# Side-chain swaps in a nanobody modelled against trout Testis expressed 30

The starting design was a nanobody (VHH) that sat against a helix and neighbouring loops of Testis expressed 30 from Oncorhynchus mykiss. Every structure and effect described here was computed, and none was measured. Residues are numbered sequentially along each chain, without an antibody numbering scheme.

Target sequence: MTIPFGEKHLVAVLSIPANASDVQTAVILTHGAGGDMNFKHLVSLAHALSSNGLLCLRFTCKCLNLVYRVKAYHAVWEYLKNLEKFTIRNIFLGGKQSKLFYNLN

Starting nanobody: QVQLVESGGGLVQAEGSLRLSCLVSGDTSINSPMGWYRQAPGKQREFVARIFTYAPNEYADSVRGRFTISKDNSKKTLYLQMGSLQPEDTAVYYCRLRSSDDYWGQGTQVTVSS

Structure prediction before any mutation:
């Protein structure tokens, strides 16, 4: 799927729990430098989290500029908060190289 | 406590214009996702417009090209400029802010006469 970002878009994948009606928490999973959203352990983490009732979004951001990446994370966060199918109350940011857990609410 | 107060609704002739305002008060900012929704009598509430920080604003197909969403951070106010109004635009218009909780205003009535 795609998420609008400036005049471009971000490529992303949602991993949706089986009980989608119970979803209240989402996690944005970030890849490390030189990677993409299909990194093996990121895919495995997304499946593990979704099996435990969390909505998981992975996206690819190949640009290494920090300001650009922060804007991309914000755009993904806005996308998740605007999903009408879910009542998302909490969104966390996680990933292999992230040491910060953002409560984005 | 967060409150959303809509204003600017009223009765207007077809092809007329209105500007809706949504004042956000309380311990929050309007950096959280915001948008406009509407509910006509006997219908479900439907999406009208939403504002984005780093992407183009989004509009329902029925209002694209006629309505413009905007905000003024210094006034903590979300706007909806409505042009070329038609009778089918008649509804209660709601402001929405999505932070840790999902906040809605009480709505403002817009009535478009032919």
């Amino acid at each position: 799927m795609t998420i609008p970002f400036g005049e471009k878009h971000l490529v992303a994948v949602l991993s949706i729990p089986a009980n989608a009606s119970d979803v209240q928490t989402a996690v944005i999973l970030t890849h490390g430098a030189g990677g993409d959203m299909n990194f093996k352990h990121l895919v495995s983490l997304a499946h593990a989290l979704s099996s435990n009732g969390l909505l998981c979004l992975r996206f690819t951001c190949k640009c290494l500029n920090l300001v650009y990446r922060v804007k991309a994370y914000h755009a993904v966060w806005e996308y998740l908060k605007n999903l009408e199918k879910f009542t998302i109350r909490n969104i966390f940011l996680g990933g292999k190289q992230s040491k910060l857990f953002y409560n984005l609410n | 406590q967060v409150q959303l107060v809509e204003s600017g609704g009223g009765l207007v002739q077809a092809e007329g214009s209105l500007r809706l305002s949504c004042l956000v008060s309380g311990d929050t900012s309007i950096n959280s996702p915001m948008g406009w929704y509407r509910q006509a009598p006997g219908k479900q509430r439907e999406f009208v417009a939403r504002i984005f920080t780093y992407a183009p604003n989004e509009y329902a197909d029925s209002v694209r090209g006629r309505f413009t969403i905007s905000k003024d951070n210094s006034k903590k106010t979300l706007y909806l400029q409505m042009g070329s109004l038609q009778p089918e635009d008649t509804a209660v218009y709601y402001c929405r802010l999505r932070s840790s909780d999902d906040y809605w205003g009480q709505g403002t009535q817009v009535t478009v006469s032919s």

The binder's P33, in CDR1, rested on the target's helical W77, E78 and K81. In CDR2, F52 and T53 met target E78, Y54 lay against target F5, K71 and H74, and A55 touched target P4. The target's loop residue E84 formed salt bridges with binder R50 and R96 and a hydrogen bond with framework Y37. In CDR3, R98 and S99 hydrogen-bonded to target K81, while D101 paired with target R89.

Each candidate was made from the working design, the best so far, and compared with it.

## 1. Y54K and R98V

The candidate with Y54K and R98V was predicted to bind far more loosely than the working design. It could not be placed reliably, so its contacts were unknown. Lysine removed the ring that had lain against target F5, K71 and H74, and valine could not repeat arginine's hydrogen bond to the target's K81 backbone. Either loss may have mattered.

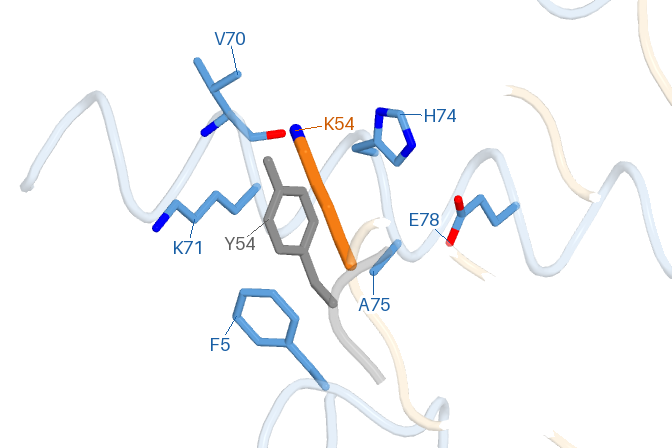
Y54K overlaid on the earlier pose near target F5, K71 and H74, with the old side chain gray, the new one orange and target residues blue. These views use one predicted model apiece and draw its polar contacts as dashes; the description keeps to bonds found in a majority of the models.

## 2. P56Y and S99D

P56Y in CDR2 and S99D in CDR3 together disfavored modelled binding. P56 had only grazed target P4 and G6, whereas tyrosine reached target E7. D99 kept its backbone hydrogen bond to target K81, and binder R98 gained bonds to the target backbone at L83 and F86. Binder T53, however, lost its hold on target H74. This mixed exchange did not clearly explain the decline.

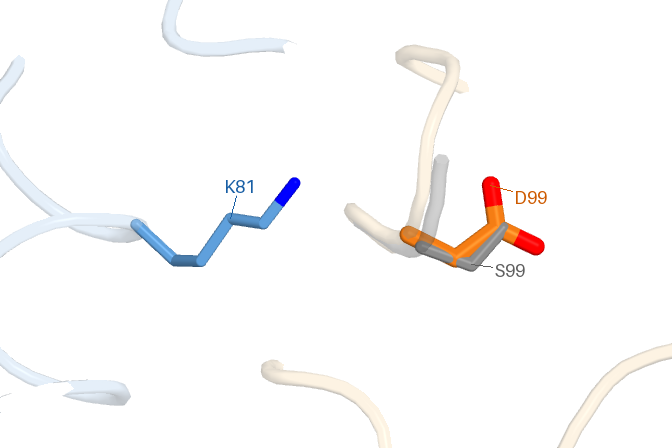
S99D beside target K81.

## 3. R50Y and T53L

The predicted effect of R50Y with T53L was a large drop in target engagement. No dependable pose emerged. Tyrosine lacked the charge for R50's salt bridge to target E84, and leucine lacked the hydroxyl with which T53 had bonded to target H74 and E78. Both swaps thus removed plausible polar anchors from CDR2.

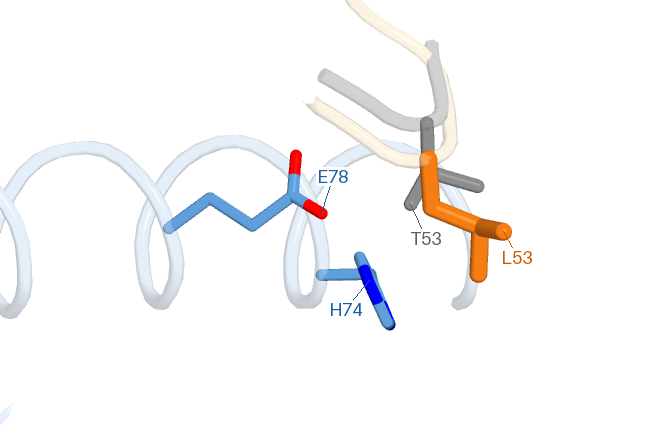
T53L overlaid on the earlier pose, with target H74 and E78.

## 4. F52Q and Y54H

Carrying F52Q and Y54H, the binder was expected to attach about as firmly as before, and the working design stood. Glutamine scarcely reached target E78, against which phenylalanine had rested. Histidine kept the tyrosine's contacts, including the backbone-to-backbone bond with target G6, while also touching target A75 and hydrogen-bonding to target H74. Binder R98 gained bonds to the target loop, but R50 and T53 lost theirs to target N82 and H74, respectively. Gains and losses may have cancelled.

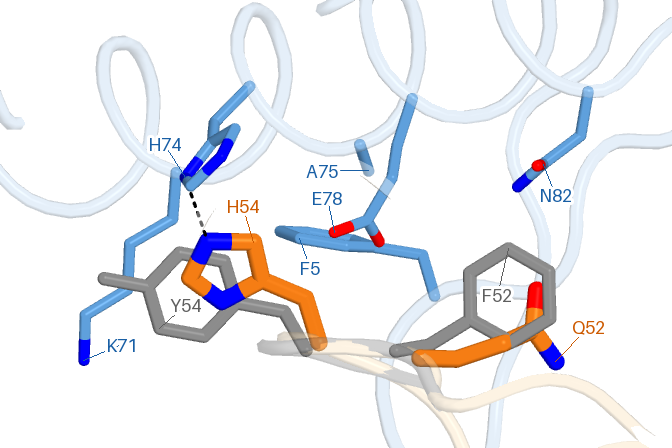
Y54H and F52Q among target F5, K71, H74, A75, E78 and N82.

## 5. R50H and Y54I

With R50H and Y54I, computed binding fell sharply. The binding mode became uncertain. Histidine, short and mostly neutral, was probably a poor substitute for arginine opposite target E84, and branched isoleucine offered no flat face to target F5 and H74. Their separate effects could not be told apart.

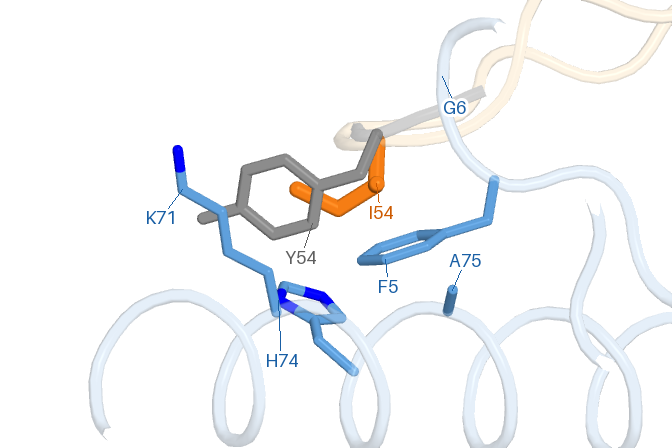
Y54I near target F5, G6, K71, H74 and A75.

## 6. Y54N

Y54N alone was expected to weaken the complex greatly. The model no longer settled on a pose. Asparagine could in principle still make the backbone bond to target G6, so the result suggested that the ring's contact with target F5, K71 and H74 was important and that a small polar group could not replace it.

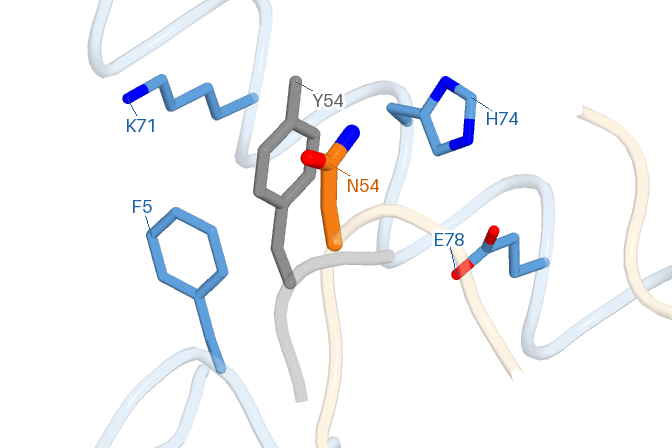
Y54N overlaid on the earlier pose, with target F5, K71, H74 and E78.

## 7. T28V and F52R

Combining T28V and F52R gave a binder predicted to be looser than the working design. Its placement was unreliable. T28, in CDR1, had made no lasting target contact, whereas F52 had leaned on target E78. Arginine might have paired with that glutamate, but no benefit appeared. Suspicion fell on position 52, although an indirect effect of T28V remained possible.

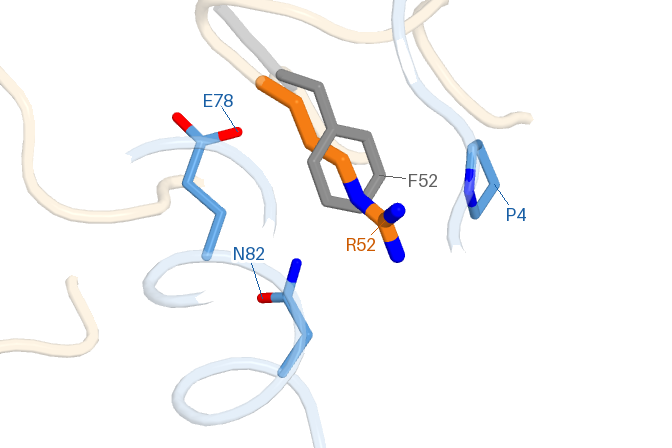
F52R near target P4, E78 and N82.

## 8. F52D and S99N

F52D with S99N strongly disfavored predicted binding. No trustworthy complex was obtained. Aspartate put a negative charge where phenylalanine had met target E78, so repulsion was a reasonable inference. S99 had bonded to target K81 through its backbone, which asparagine retains, but that swap was not tested separately.

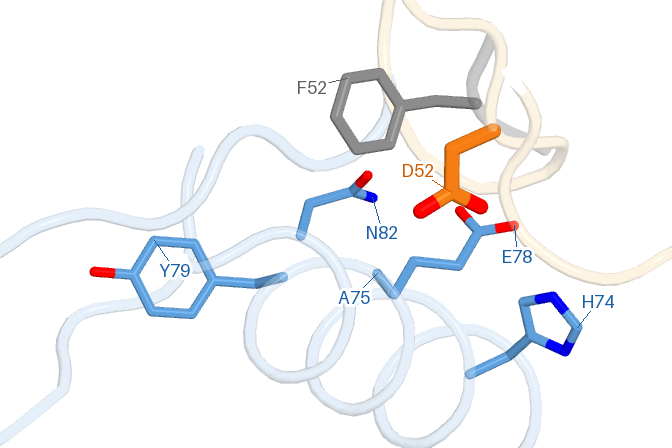
F52D overlaid on the earlier pose, with target H74, E78 and N82.

## 9. S32G and R50Y

S32G and R50Y reduced modelled engagement by a wide margin. The interface could not be defined. S32, in CDR1, had merely brushed target W77, while R50 had engaged target N82 and E84. Every candidate that replaced R50 was predicted to be far weaker, which pointed to its salt bridge, though each carried another swap too.

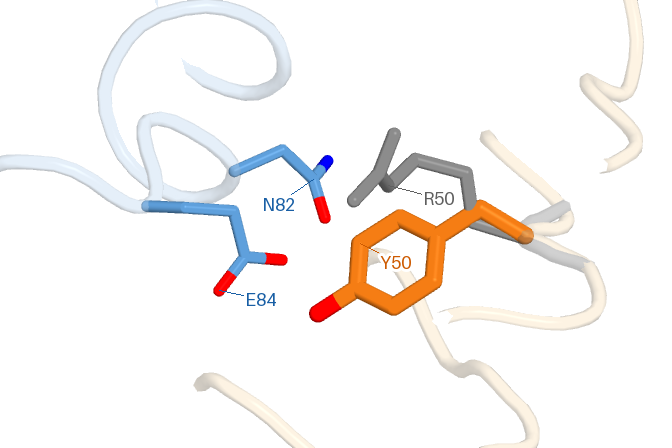
R50Y overlaid on the earlier pose, with target N82 and E84.

## 10. Y54L

Carrying only Y54L, the binder was predicted to attach less firmly. Its position was again in doubt. The decline was smaller than with asparagine, perhaps because leucine kept some nonpolar bulk for the patch around target F5 and H74. Hydrophobicity without a ring nevertheless seemed insufficient.

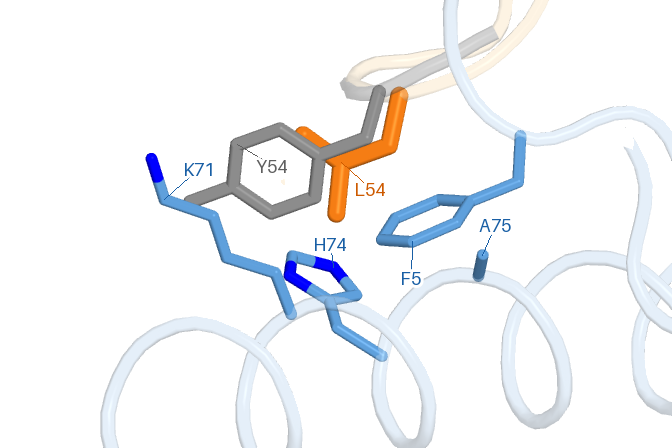
Y54L near target F5, K71, H74 and A75.

## 11. P33M and R96S

Computed binding went down with P33M and R96S. No convincing pose was found. Flexible methionine replaced the compact proline that had fitted against target W77, E78 and K81, and serine gave up a salt bridge to target E84. Either change could have unsettled the interface.

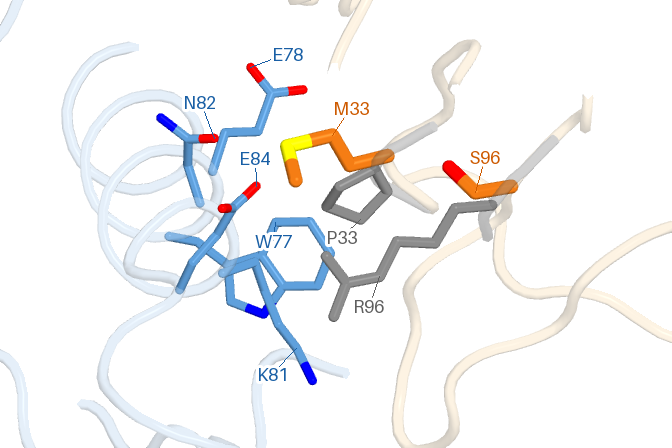
P33M and R96S with target W77, E78, K81, N82 and E84.

## 12. Y54W and P56L

Y54W with P56L was expected to weaken the complex. Tryptophan kept the tyrosine's contacts, adding contact with target A75 and a hydrogen bond to target H74, while L56 only skimmed target G6. Binder T53 lost its bond to H74. The contacts did not account well for the result. The larger ring or the loss of proline's rigidity may have been costly, the latter also fitting the P56Y candidate.

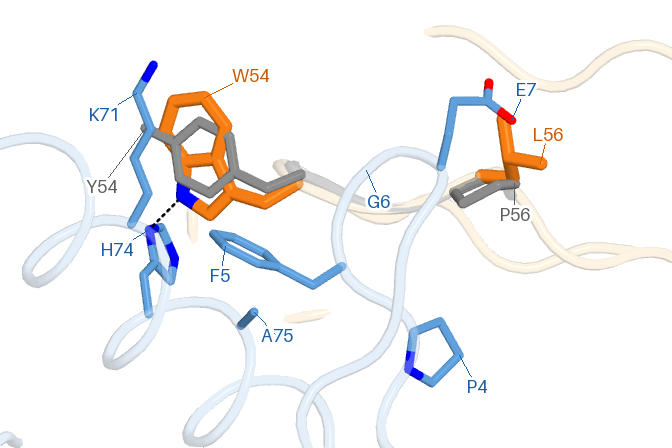
Y54W and P56L with target F5, G6, E7, K71, H74 and A75.

## 13. S29G and S100Y

S29G and S100Y produced a binder predicted to be tighter, and it became the working design. Position 29, in CDR1, had no steady target contact before or after. In CDR3, S100 had hardly reached target K81 and R89, but tyrosine lay against target R89 and N90 and made a backbone hydrogen bond to R89. Aromatic rings suit arginine's flat, charged end, making Y100 the likelier contributor, although it was not isolated.

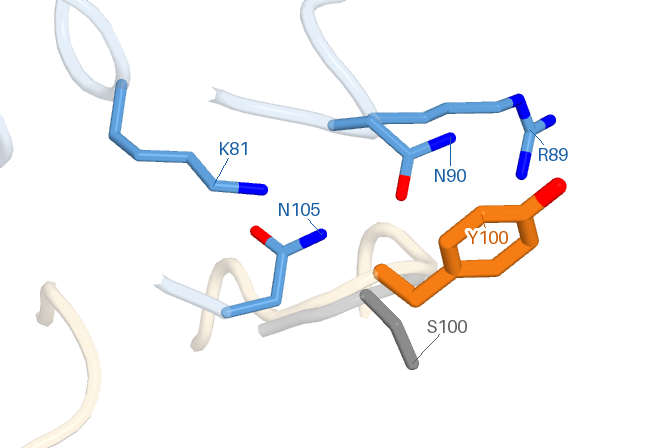
S100Y with target K81, R89 and N90.

## 14. F52L

F52L alone favored modelled binding and was carried forward. Phenylalanine had rested on target E78 and N82 in the working design, whereas leucine contacted target P4, a more natural nonpolar partner. Binder P33 gained contact with target E78, Y37 with target E84, and R98 with the target's I88 backbone. These changes apparently outweighed the loss of the hydrogen bonds from R50 to target N82 and from T53 to target H74, and of Y100's contact with target N90.

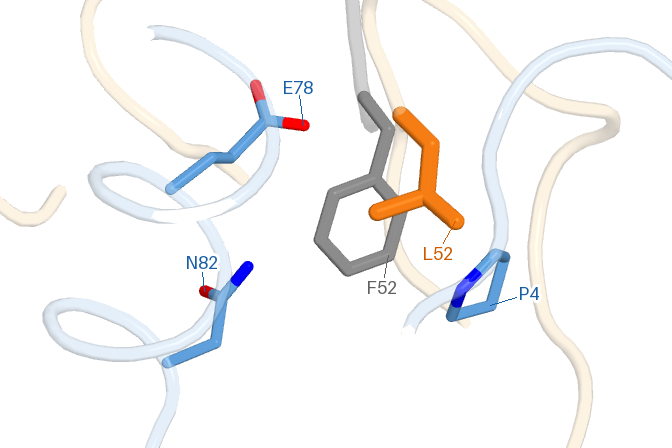
F52L with target P4, E78 and N82.

## 15. L52F and T53N

L52F with T53N greatly reduced predicted engagement, so the working design kept L52 and T53. The restored phenylalanine left target P4 for E78, and binder P33 lost its contact with E78. N53 hydrogen-bonded to both target H74 and E78, and binder R50 regained its bond to target N82, yet these bonds did not compensate. Reversing a favorable swap probably explained part of the drop, leaving asparagine's share uncertain.

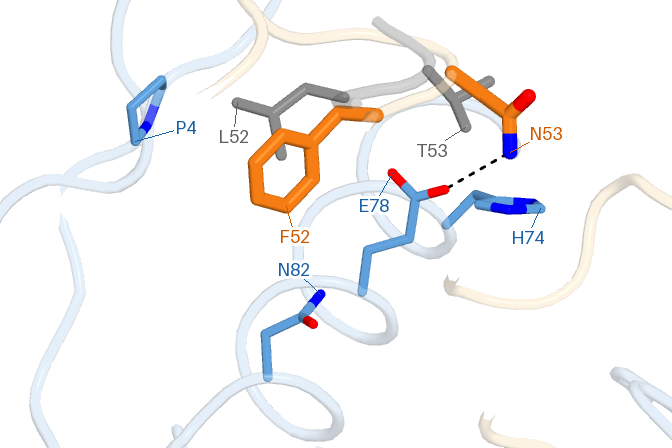
T53N and L52F with target P4, H74, E78 and N82.

## 16. M34I and Y54H

Carrying M34I and Y54H, the binder was expected to attach more firmly, and both swaps were kept. Position 34, in CDR1, made no steady target contact with either side chain. Histidine again preserved the tyrosine's contacts, reached target A75 and hydrogen-bonded to target H74, which binder T53 now also touched. Binder R98 traded its bond to the target's I88 backbone for bonds at L83 and F86, and lost a close like-charge approach to target K81. Because Y54H had been part of a neutral pair earlier and was never tested alone, the gain could not be assigned to it.

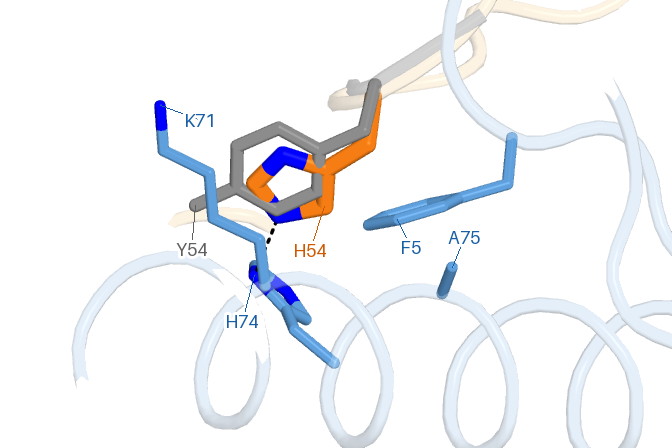
Y54H with target F5, K71, H74 and A75.

## What the predictions favor

The best design carried S29G, M34I, F52L, Y54H and S100Y. It had a confidently modelled interface and was predicted to bind far better than the start.

Final nanobody: QVQLVESGGGLVQAEGSLRLSCLVSGDTGINSPIGWYRQAPGKQREFVARILTHAPNEYADSVRGRFTISKDNSKKTLYLQMGSLQPEDTAVYYCRLRSYDDYWGQGTQVTVSS

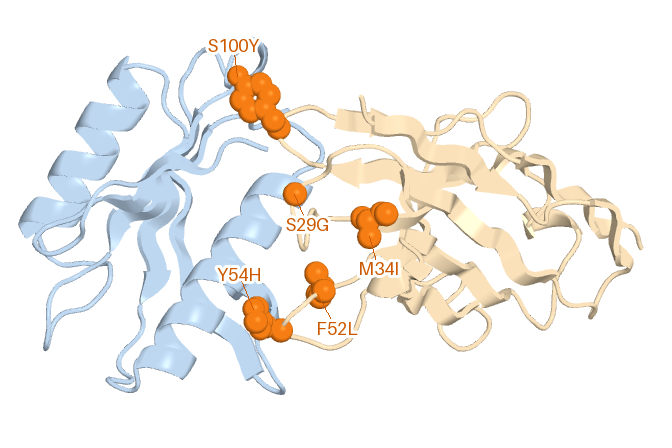
The whole final complex, with the target pale blue, the binder pale orange and side chains that differ from the start as orange spheres.

The predictions favored a ring of moderate size, histidine or tyrosine, at binder position 54 against target F5, K71 and H74, with its backbone bonded to target G6. At position 52 they favored leucine reaching target P4. The best design also kept P33 against the target helix and T53 bonded to target E78, and placed Y100 against target R89 beside the D101 salt bridge. Target E84 appeared to want positive partners in R50 and R96, supported by Y37, while R98 bonded to the nearby target backbone.

Non-aromatic residues at 54 were disfavored most directly. On the weaker evidence of paired swaps, the predictions also argued against a charge at 52, tryptophan at 54, and replacing P33, T53, P56 or the arginines at 50, 96 and 98.